# Mutations at the interface of a nanobody designed against CheD

Target, the probable bacterial chemoreceptor glutamine deamidase CheD: MKVYLHPGQFRVSSEPAAVTTILGSCVAVCLWDPLLKVGGINHYLLPHWAGGVAASFRYGNVAVQCLIESLLSLGCVKERLVAKLFGGACVIEAFKEGENHLGMKNVGVARRLLEEAGIGIIGEDVGGRYGRKLIFQTDDGVVWVKSL

Starting binder, a 125-residue nanobody (VHH): EVQLLESGGGEVQPGGSLRLSCAASGFTVGDSLLSWYRQAPGKQREWVSTILSKGETQYAESVKGRFTISRDNAKNTLYLQMSSLRAEDTAVYYCAKFRPVTGTVEVDLAEFLYWGQGTLVTVKP

Computed backbone of the complex, before any changes:
Amino acid sequence: MKVYLHPGQFRVSSEPAAVTTILGSCVAVCLWDPLLKVGGINHYLLPHWAGGVAASFRYGNVAVQCLIESLLSLGCVKERLVAKLFGGACVIEAFKEGENHLGMKNVGVARRLLEEAGIGIIGEDVGGRYGRKLIFQTDDGVVWVKSL
Amino acid sequence: EVQLLESGGGEVQPGGSLRLSCAASGFTVGDSLLSWYRQAPGKQREWVSTILSKGETQYAESVKGRFTISRDNAKNTLYLQMSSLRAEDTAVYYCAKFRPVTGTVEVDLAEFLYWGQGTLVTVKP
């Protein structure tokens, strides 16, 4: 099954899927249970939900928790989950190069939340100045990445 | 089976306080995204507060500083401590839990919630 994932969405699949998404400063967290061959992926835009409006999956701290919670509902085990992180580029020249631009803030929130959950990160392609197109295969956990 | 049972509503004078409870079963409160919503007569349901599994809390501007969301993991119960109550706080208050789903999940969290039946809070004029 082939699926395109839009910004602010996430997907959890009990059946094998190839999930495509395109990232600028946004981040995708790909989670995979190697025993069950079940995976999920999000695409969030902003690192932290600051209130004032109801929560949504465009915020990393909401999207990562809900992605994990949805995988657990399929019988995945948190201790088996592994993660791959992608995105977090600085594509807008108005933001100077540096460690604290929006893209790297999005990466930082994923790293913190995955560490707090005890989920190991086994691959990354993050930061830089170029967008990415990725395809996540939910059954084998493989991610294909192309610089844009 | 997820169940959410609200209690603690009632009548109160302006400036008074109430504590709402939401007894949960079928899941662990400490592992979940949990919210309070409210619906005043003739109005749409509106978000009040949310607590994330790691304990981070957020509030609607209209209640910030007056309401406190909390939980007791041993009792598997969510709370809303309300103080400095005003007439505009009169509403049915609902406990809500993120409903995990398979497939593609859209942006709006409110589309993916289990709901309790609500408890009425009336702030006398």

The site on CheD spans strand residues including Gly8 to Val12, loop residues between His48 and Phe57, and helical surfaces from Asn61 to Lys78 and around Glu116. Numbering is sequential along each chain and follows no antibody scheme. All structures, and all judgments of whether a mutation helps or harms binding, are computed rather than measured. Each design is made from, and compared with, the best so far, called the incumbent.

## Phe98 to Lys

In the binder's CDR3, Phe98, which lies against target Phe10, Phe57, Cys66 and Glu69, becomes Lys. The predicted outcome for binding is a large decline. The variant cannot be placed reliably on the target, so its contacts are unknown. The likely cause is the exchange of an aromatic ring for a charge in a largely nonpolar pocket. The starting design remains the incumbent.

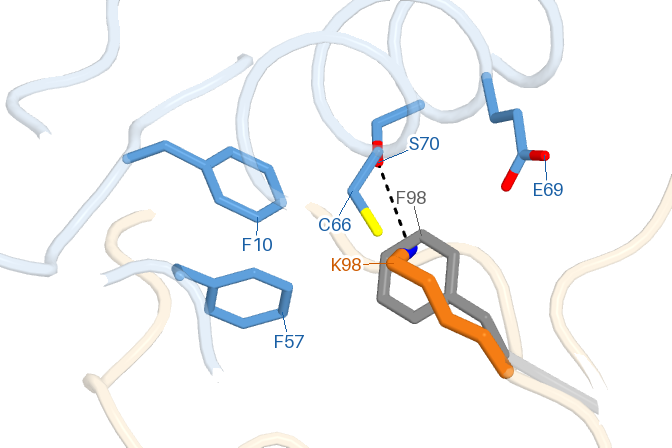
Phe98 to Lys, with the old side chain in gray, the new one in orange, and target Phe10, Phe57, Cys66, Glu69 and Ser70 in blue. Each close-up shows one of several predicted models, with close polar atoms joined by dashes; a bond that most other predictions lack is treated as absent in the text.

## Thr102 to Val

Binder Thr102, in CDR3, rests on target Leu74. Here mutation to Val raises predicted binding. Val102 keeps that contact, and the backbone of binder Val101 gains a hydrogen bond to target Ser70. Valine has nearly the shape of threonine, with a methyl in place of the hydroxyl, which probably suits a leucine neighbor better. The mutation is carried forward.

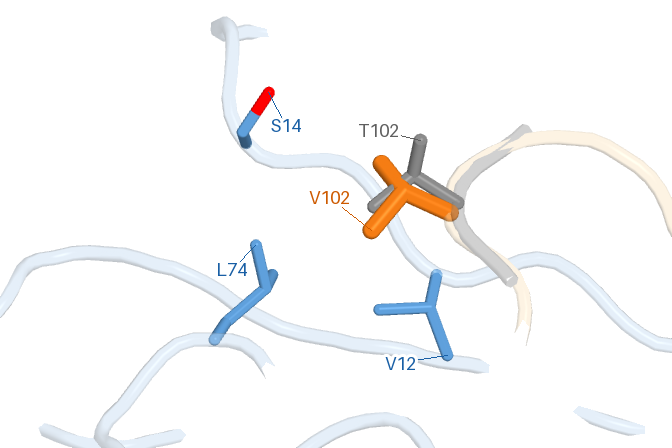
Thr102 to Val, with target Val12, Ser14 and Leu74.

## Lys54 to Asn and Phe112 to Asn

Binder Lys54 (CDR2) contacts target Glu116, and binder Phe112 (CDR3) contacts target Phe57. As a result of changing both to Asn, computed affinity increases. Both asparagines only graze the target in this model. Binder Leu109 gains a backbone hydrogen bond with target Ala55, while binder Trp47 loses contact with target Ala54. Removing the ring may let CDR3 settle against the target loop, but neither mutation can be credited alone. Both are kept.

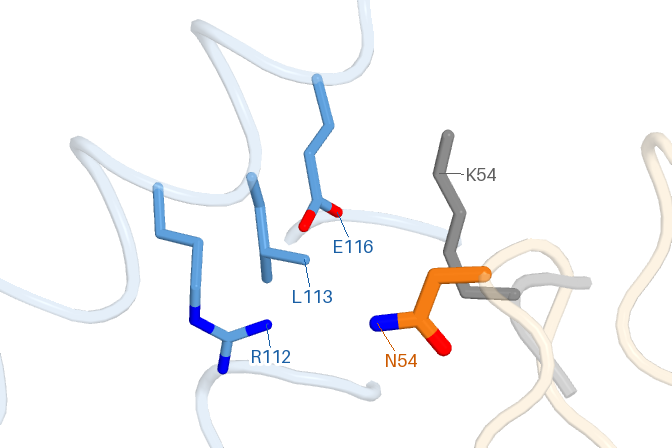
Lys54 to Asn, with target Arg112, Leu113 and Glu116.

## Leu52 to Pro

Binder Leu52, in CDR2, lies against target Asn61. The complex bearing Pro here is predicted to be about as tight as the incumbent's. Pro52 only brushes target Gln65, and binder Glu56 loses its hydrogen bond to target Asn61, suggesting that these Asn61 contacts contribute little. Leu52 stays.

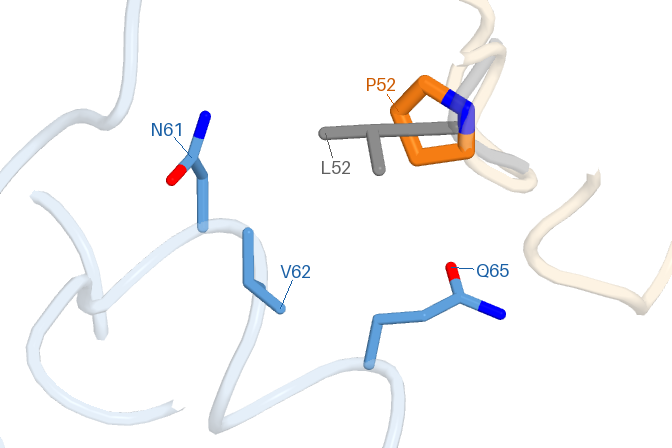
Leu52 to Pro, with target Asn61, Val62 and Gln65.

## Glu106 to Thr

Binder Glu106, in CDR3, hydrogen-bonds to target Gln9. The Thr variant is expected to keep the incumbent's affinity. Thr106 contacts target Phe10 and Phe57 and takes over the backbone bond to Phe10 from binder Val105. Binder Thr104 loses target Gln9 and Arg11, but binder Gly103 bonds to Arg11, and binder Val102 reaches target Val12 and Ser13. The loop appears to shift along the strand, trading contacts evenly. The incumbent is unchanged.

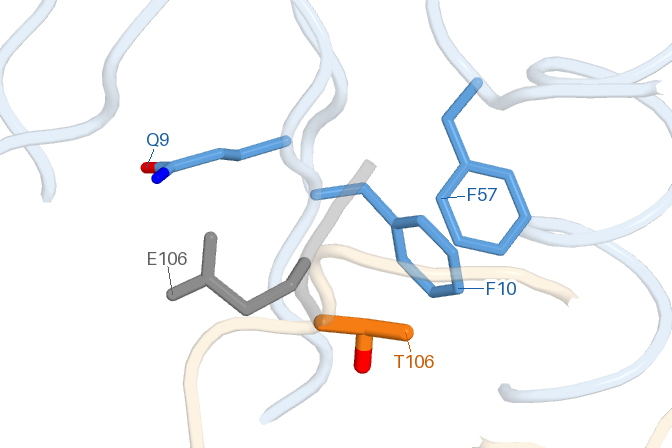
Glu106 to Thr, with target Gln9, Phe10 and Phe57.

## Val105 to Ile

Binder Val105, in CDR3, pairs its backbone with target Phe10 and sits against Phe10 and Phe57. In the prediction, the Ile variant performs on par with the incumbent. Ile105 makes the same contacts, so its extra carbon seems to add nothing useful. Val105 is retained.

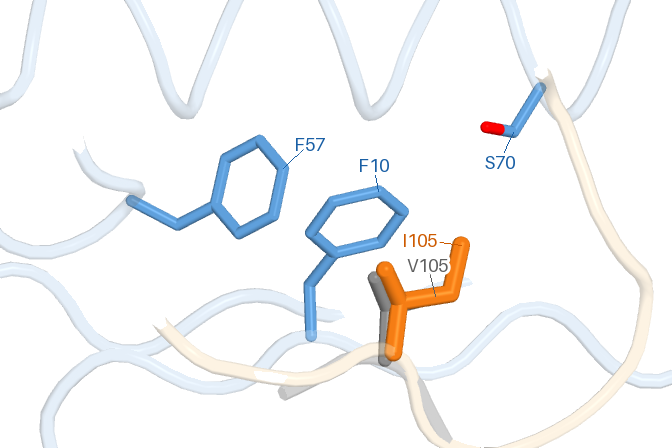
Val105 to Ile, with target Phe10, Phe57 and Ser70.

## Pro100 to Gly

The binder's CDR3 residue Pro100, which rests on target Glu69, Ser70 and Ser73, becomes Gly. The computed outcome for binding is essentially no change. Gly100 scarcely reaches those helix residues, while binder Asp31 gains a salt bridge with target Lys78, which may offset the lost packing. The mutation is not kept.

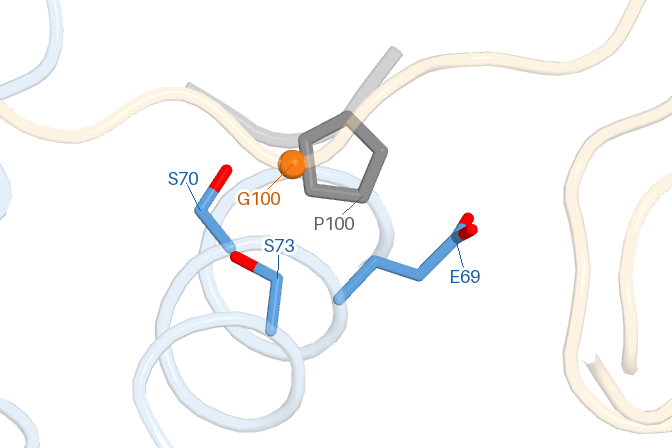
Pro100 to Gly, with target Glu69, Ser70 and Ser73.

## Val107 to Gly

Binder Val107, in CDR3, contacts target Gly8 and Arg58 and shares a backbone hydrogen bond with target Phe57. Here mutation to Gly raises modelled binding. Gly107 only skims target Ser56 and Phe57, and binder Asp31 forms a salt bridge with target Lys78. The contacts do not explain the gain well, since the same bridge accompanies no improvement in the preceding design. Glycine may relieve backbone strain in the loop. This design becomes the incumbent.

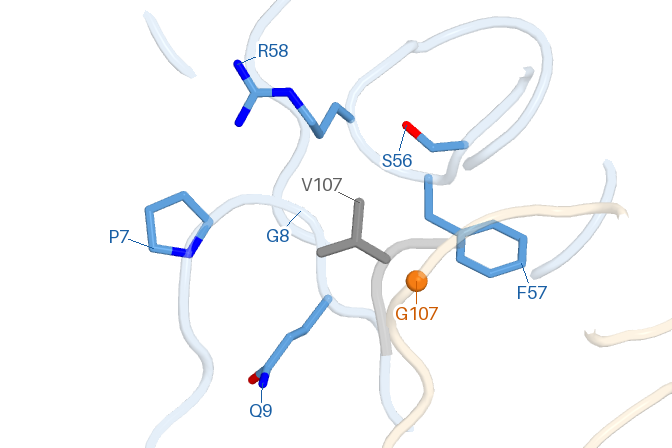
Val107 to Gly, with target Pro7, Gly8, Gln9, Ser56, Phe57 and Arg58.

## Thr104 to Asp and Asp108 to Glu

In CDR3, binder Thr104 contacts target Gln9 and hydrogen-bonds to target Arg11, while binder Asp108 lies at the fringe of target Ala54 to Ser56. With Thr104 changed to Asp and Asp108 to Glu, predicted affinity holds. Asp104 forms a salt bridge with Arg11, and the longer Glu108 rests on Ala54. The cost of stripping water from the charges may cancel what the bridge offers. Neither mutation is kept.

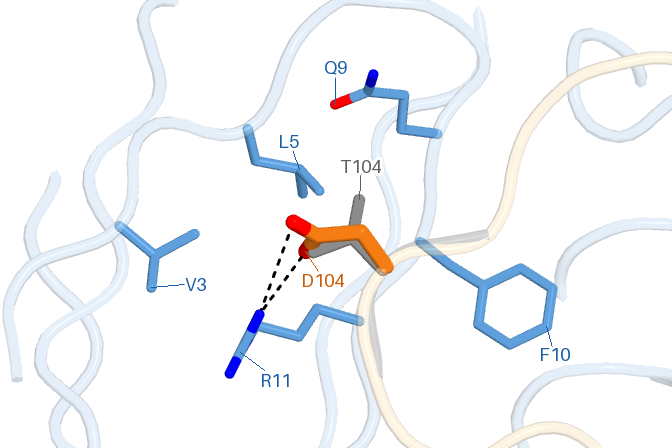
Thr104 to Asp, with target Val3, Leu5, Gln9, Phe10 and Arg11.

## Gln58 to Val and Val105 to Phe

Binder Gln58 (CDR2), against target Trp49 and Ala50, becomes Val, and binder Val105, against target Phe10 and Phe57, becomes Phe. The modelled complex is likely no tighter or looser than the incumbent's. Both new residues keep their predecessors' partners, which may explain the tolerance. Binder Pro100 and Val101 lose their contacts with target Glu69 and Ser70, respectively, at no evident net cost. The incumbent stands.

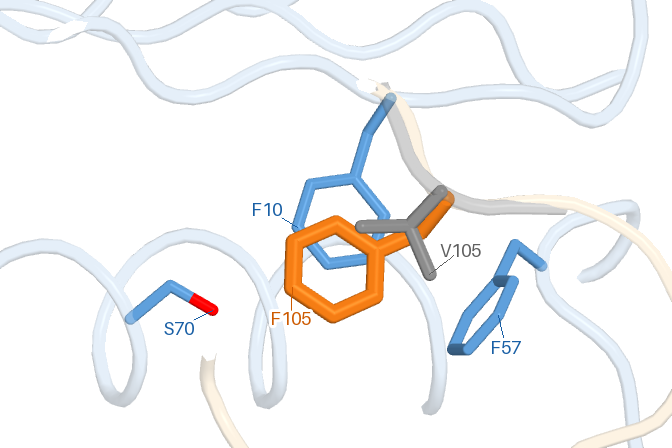
Val105 to Phe, with target Phe10, Phe57 and Ser70.

## Leu33 to Ala and Gly107 to Asp

Binder Leu33 (CDR1) lies on target Gln65 and bonds through its backbone to target Glu69, whereas binder Gly107 has little contact. The variant with Ala33 and Asp107 is predicted to lose affinity. Ala33 hardly reaches Glu69, and the bridge from binder Asp31 to target Lys78 is lost. Asp107 meanwhile touches target Gly8, pairs its backbone with target Phe57 and forms a salt bridge with target Arg58. Binder Ser32 and Asn54 also gain hydrogen bonds to target Glu69 and Gln65, respectively. Losing the leucine's packing, the glycine's flexibility or both may outweigh these additions. Both mutations are discarded.

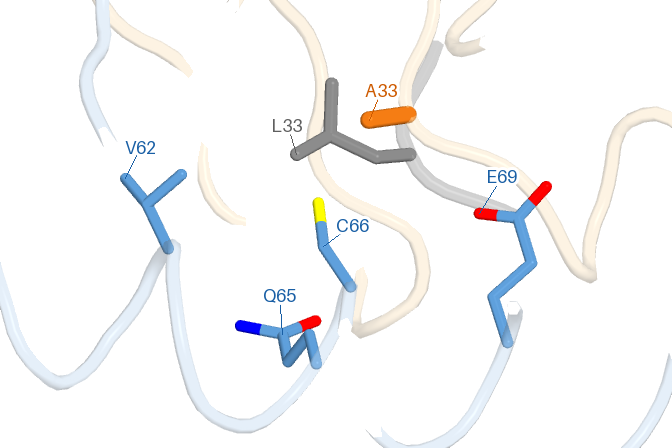
Leu33 to Ala, with target Val62, Gln65, Cys66 and Glu69.

## Asp108 to Val

Binder Asp108 makes only marginal contact with target Ala54, Ala55 and Ser56. Against CheD, the Val variant is computed to perform on par with the incumbent. Val108 stays just as peripheral, also grazing target Phe57, and binder Glu106 adds packing against target Gln9. The position is probably too lightly engaged for its charge to matter. Asp108 stays.

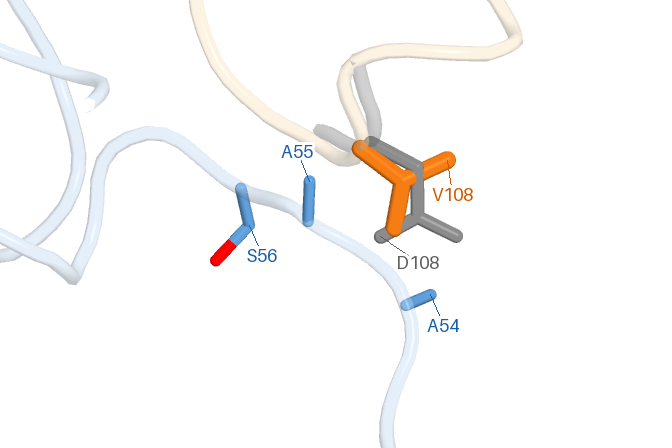
Asp108 to Val, with target Ala54, Ala55 and Ser56.

## Val101 to Trp and Val105 to Phe

Two changes are made to the binder's CDR3: Val101, whose backbone bonds to target Ser70, becomes Trp, and Val105, on target Phe10 and Phe57, becomes Phe. The predicted outcome for binding is no appreciable change. Trp101 loses that bond and only brushes target Val12, while Phe105 preserves the valine's contacts. Binder Val102 gains target Ser13, and binder Pro100 loses target Glu69. The larger rings apparently find little extra surface to cover, and neither is kept.

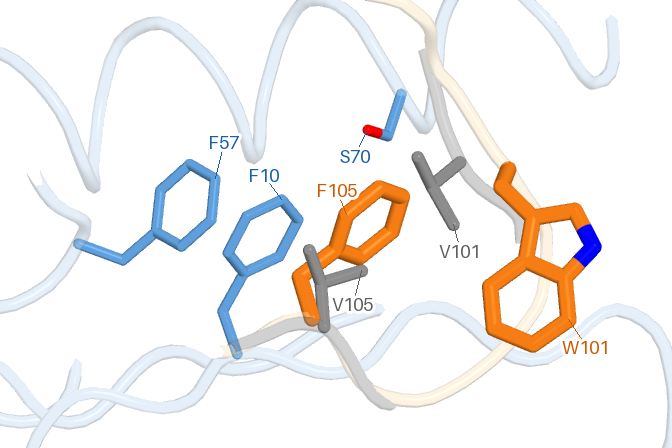
Val105 to Phe and Val101 to Trp, with target Phe10, Phe57 and Ser70.

## Glu106 to Asp

Binder Glu106 hydrogen-bonds to target Gln9 in the incumbent. Here shortening it to Asp keeps predicted binding steady. Asp106 touches Gln9 without the hydrogen bond, which, as the Thr variant also suggests, seems dispensable. Glu106 remains.

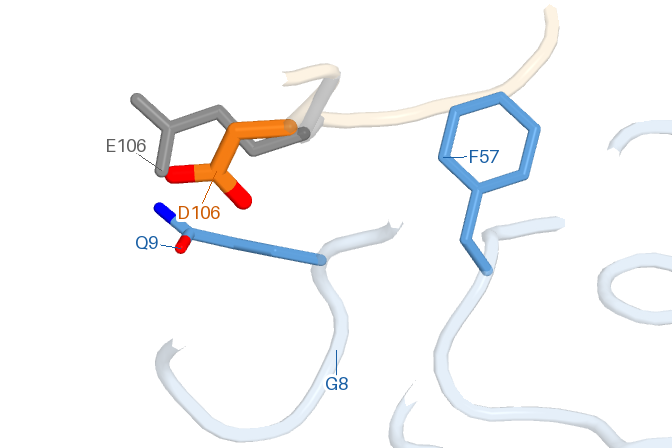
Glu106 to Asp, with target Gly8, Gln9 and Phe57.

## Ser53 to Val

Binder Ser53, in CDR2, hydrogen-bonds to target Gln65 through both backbone and side chain. After its mutation to Val, computed affinity holds. Val53 keeps the backbone bond and replaces the hydroxyl's bond with packing. Binder Asn54 also engages target Gln65, and binder Ser32 bonds to target Glu69, while binder Asp31 and Val101 lose their links to target Lys78 and Ser70. These exchanges plausibly balance, and the incumbent is retained.

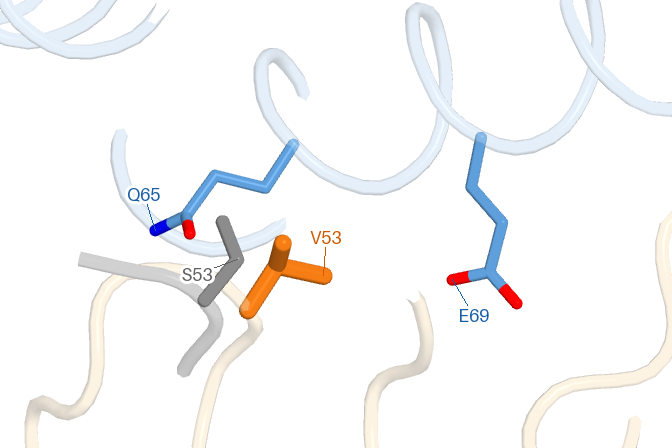
Ser53 to Val, with target Gln65 and Glu69.

## The final design and what CheD favors

The best design carries Lys54 to Asn, Thr102 to Val, Val107 to Gly and Phe112 to Asn, and is predicted to bind far better than the start. In its confidently modelled interface, binder Asn54 hydrogen-bonds to target Glu116 and binder Asn112 rests on target Phe57.

Final sequence: EVQLLESGGGEVQPGGSLRLSCAASGFTVGDSLLSWYRQAPGKQREWVSTILSNGETQYAESVKGRFTISRDNAKNTLYLQMSSLRAEDTAVYYCAKFRPVVGTVEGDLAENLYWGQGTLVTVKP

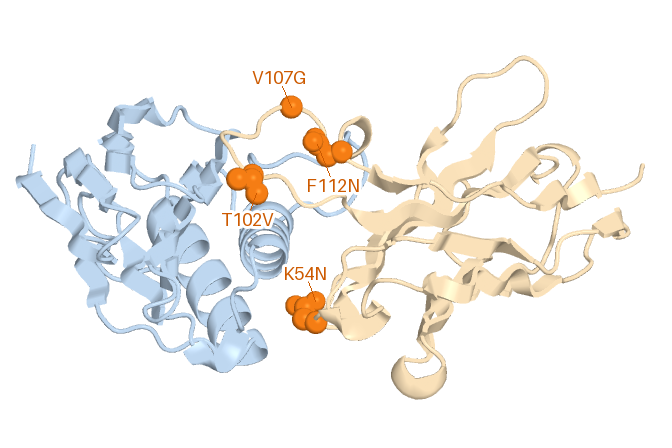
The final complex, with the target in pale blue, the binder in pale orange and the side chains that differ from the start as orange spheres.

The predictions favor a binder that covers target Phe10 and Phe57 with nonpolar CDR3 side chains. Binder Phe98 appears central, although only Lys is tested in its place. Binder Leu109 adds to this cover, as does position 105, where Val, Ile and Phe are all tolerated. Backbone bonds from binder Gly103 and Val105 pair the loop with the target strand. Binder Trp47, Thr50 and Gln58 cover target Trp49, and binder Leu33 and Ser53 meet target Gln65.

Within the binder, the predictions prefer Val to Thr at 102, beside target Leu74, Gly to Val at 107, and Asn at 54 and 112 as a pair. They argue against a positive charge at 98 and against combining Ala33 with Asp107. Designs that add bulk at 101 and 105, or salt bridges to target Arg11 or Arg58, show no predicted advantage, so matching nonpolar surfaces and leaving CDR3 room to settle appear more useful than simply adding contacts.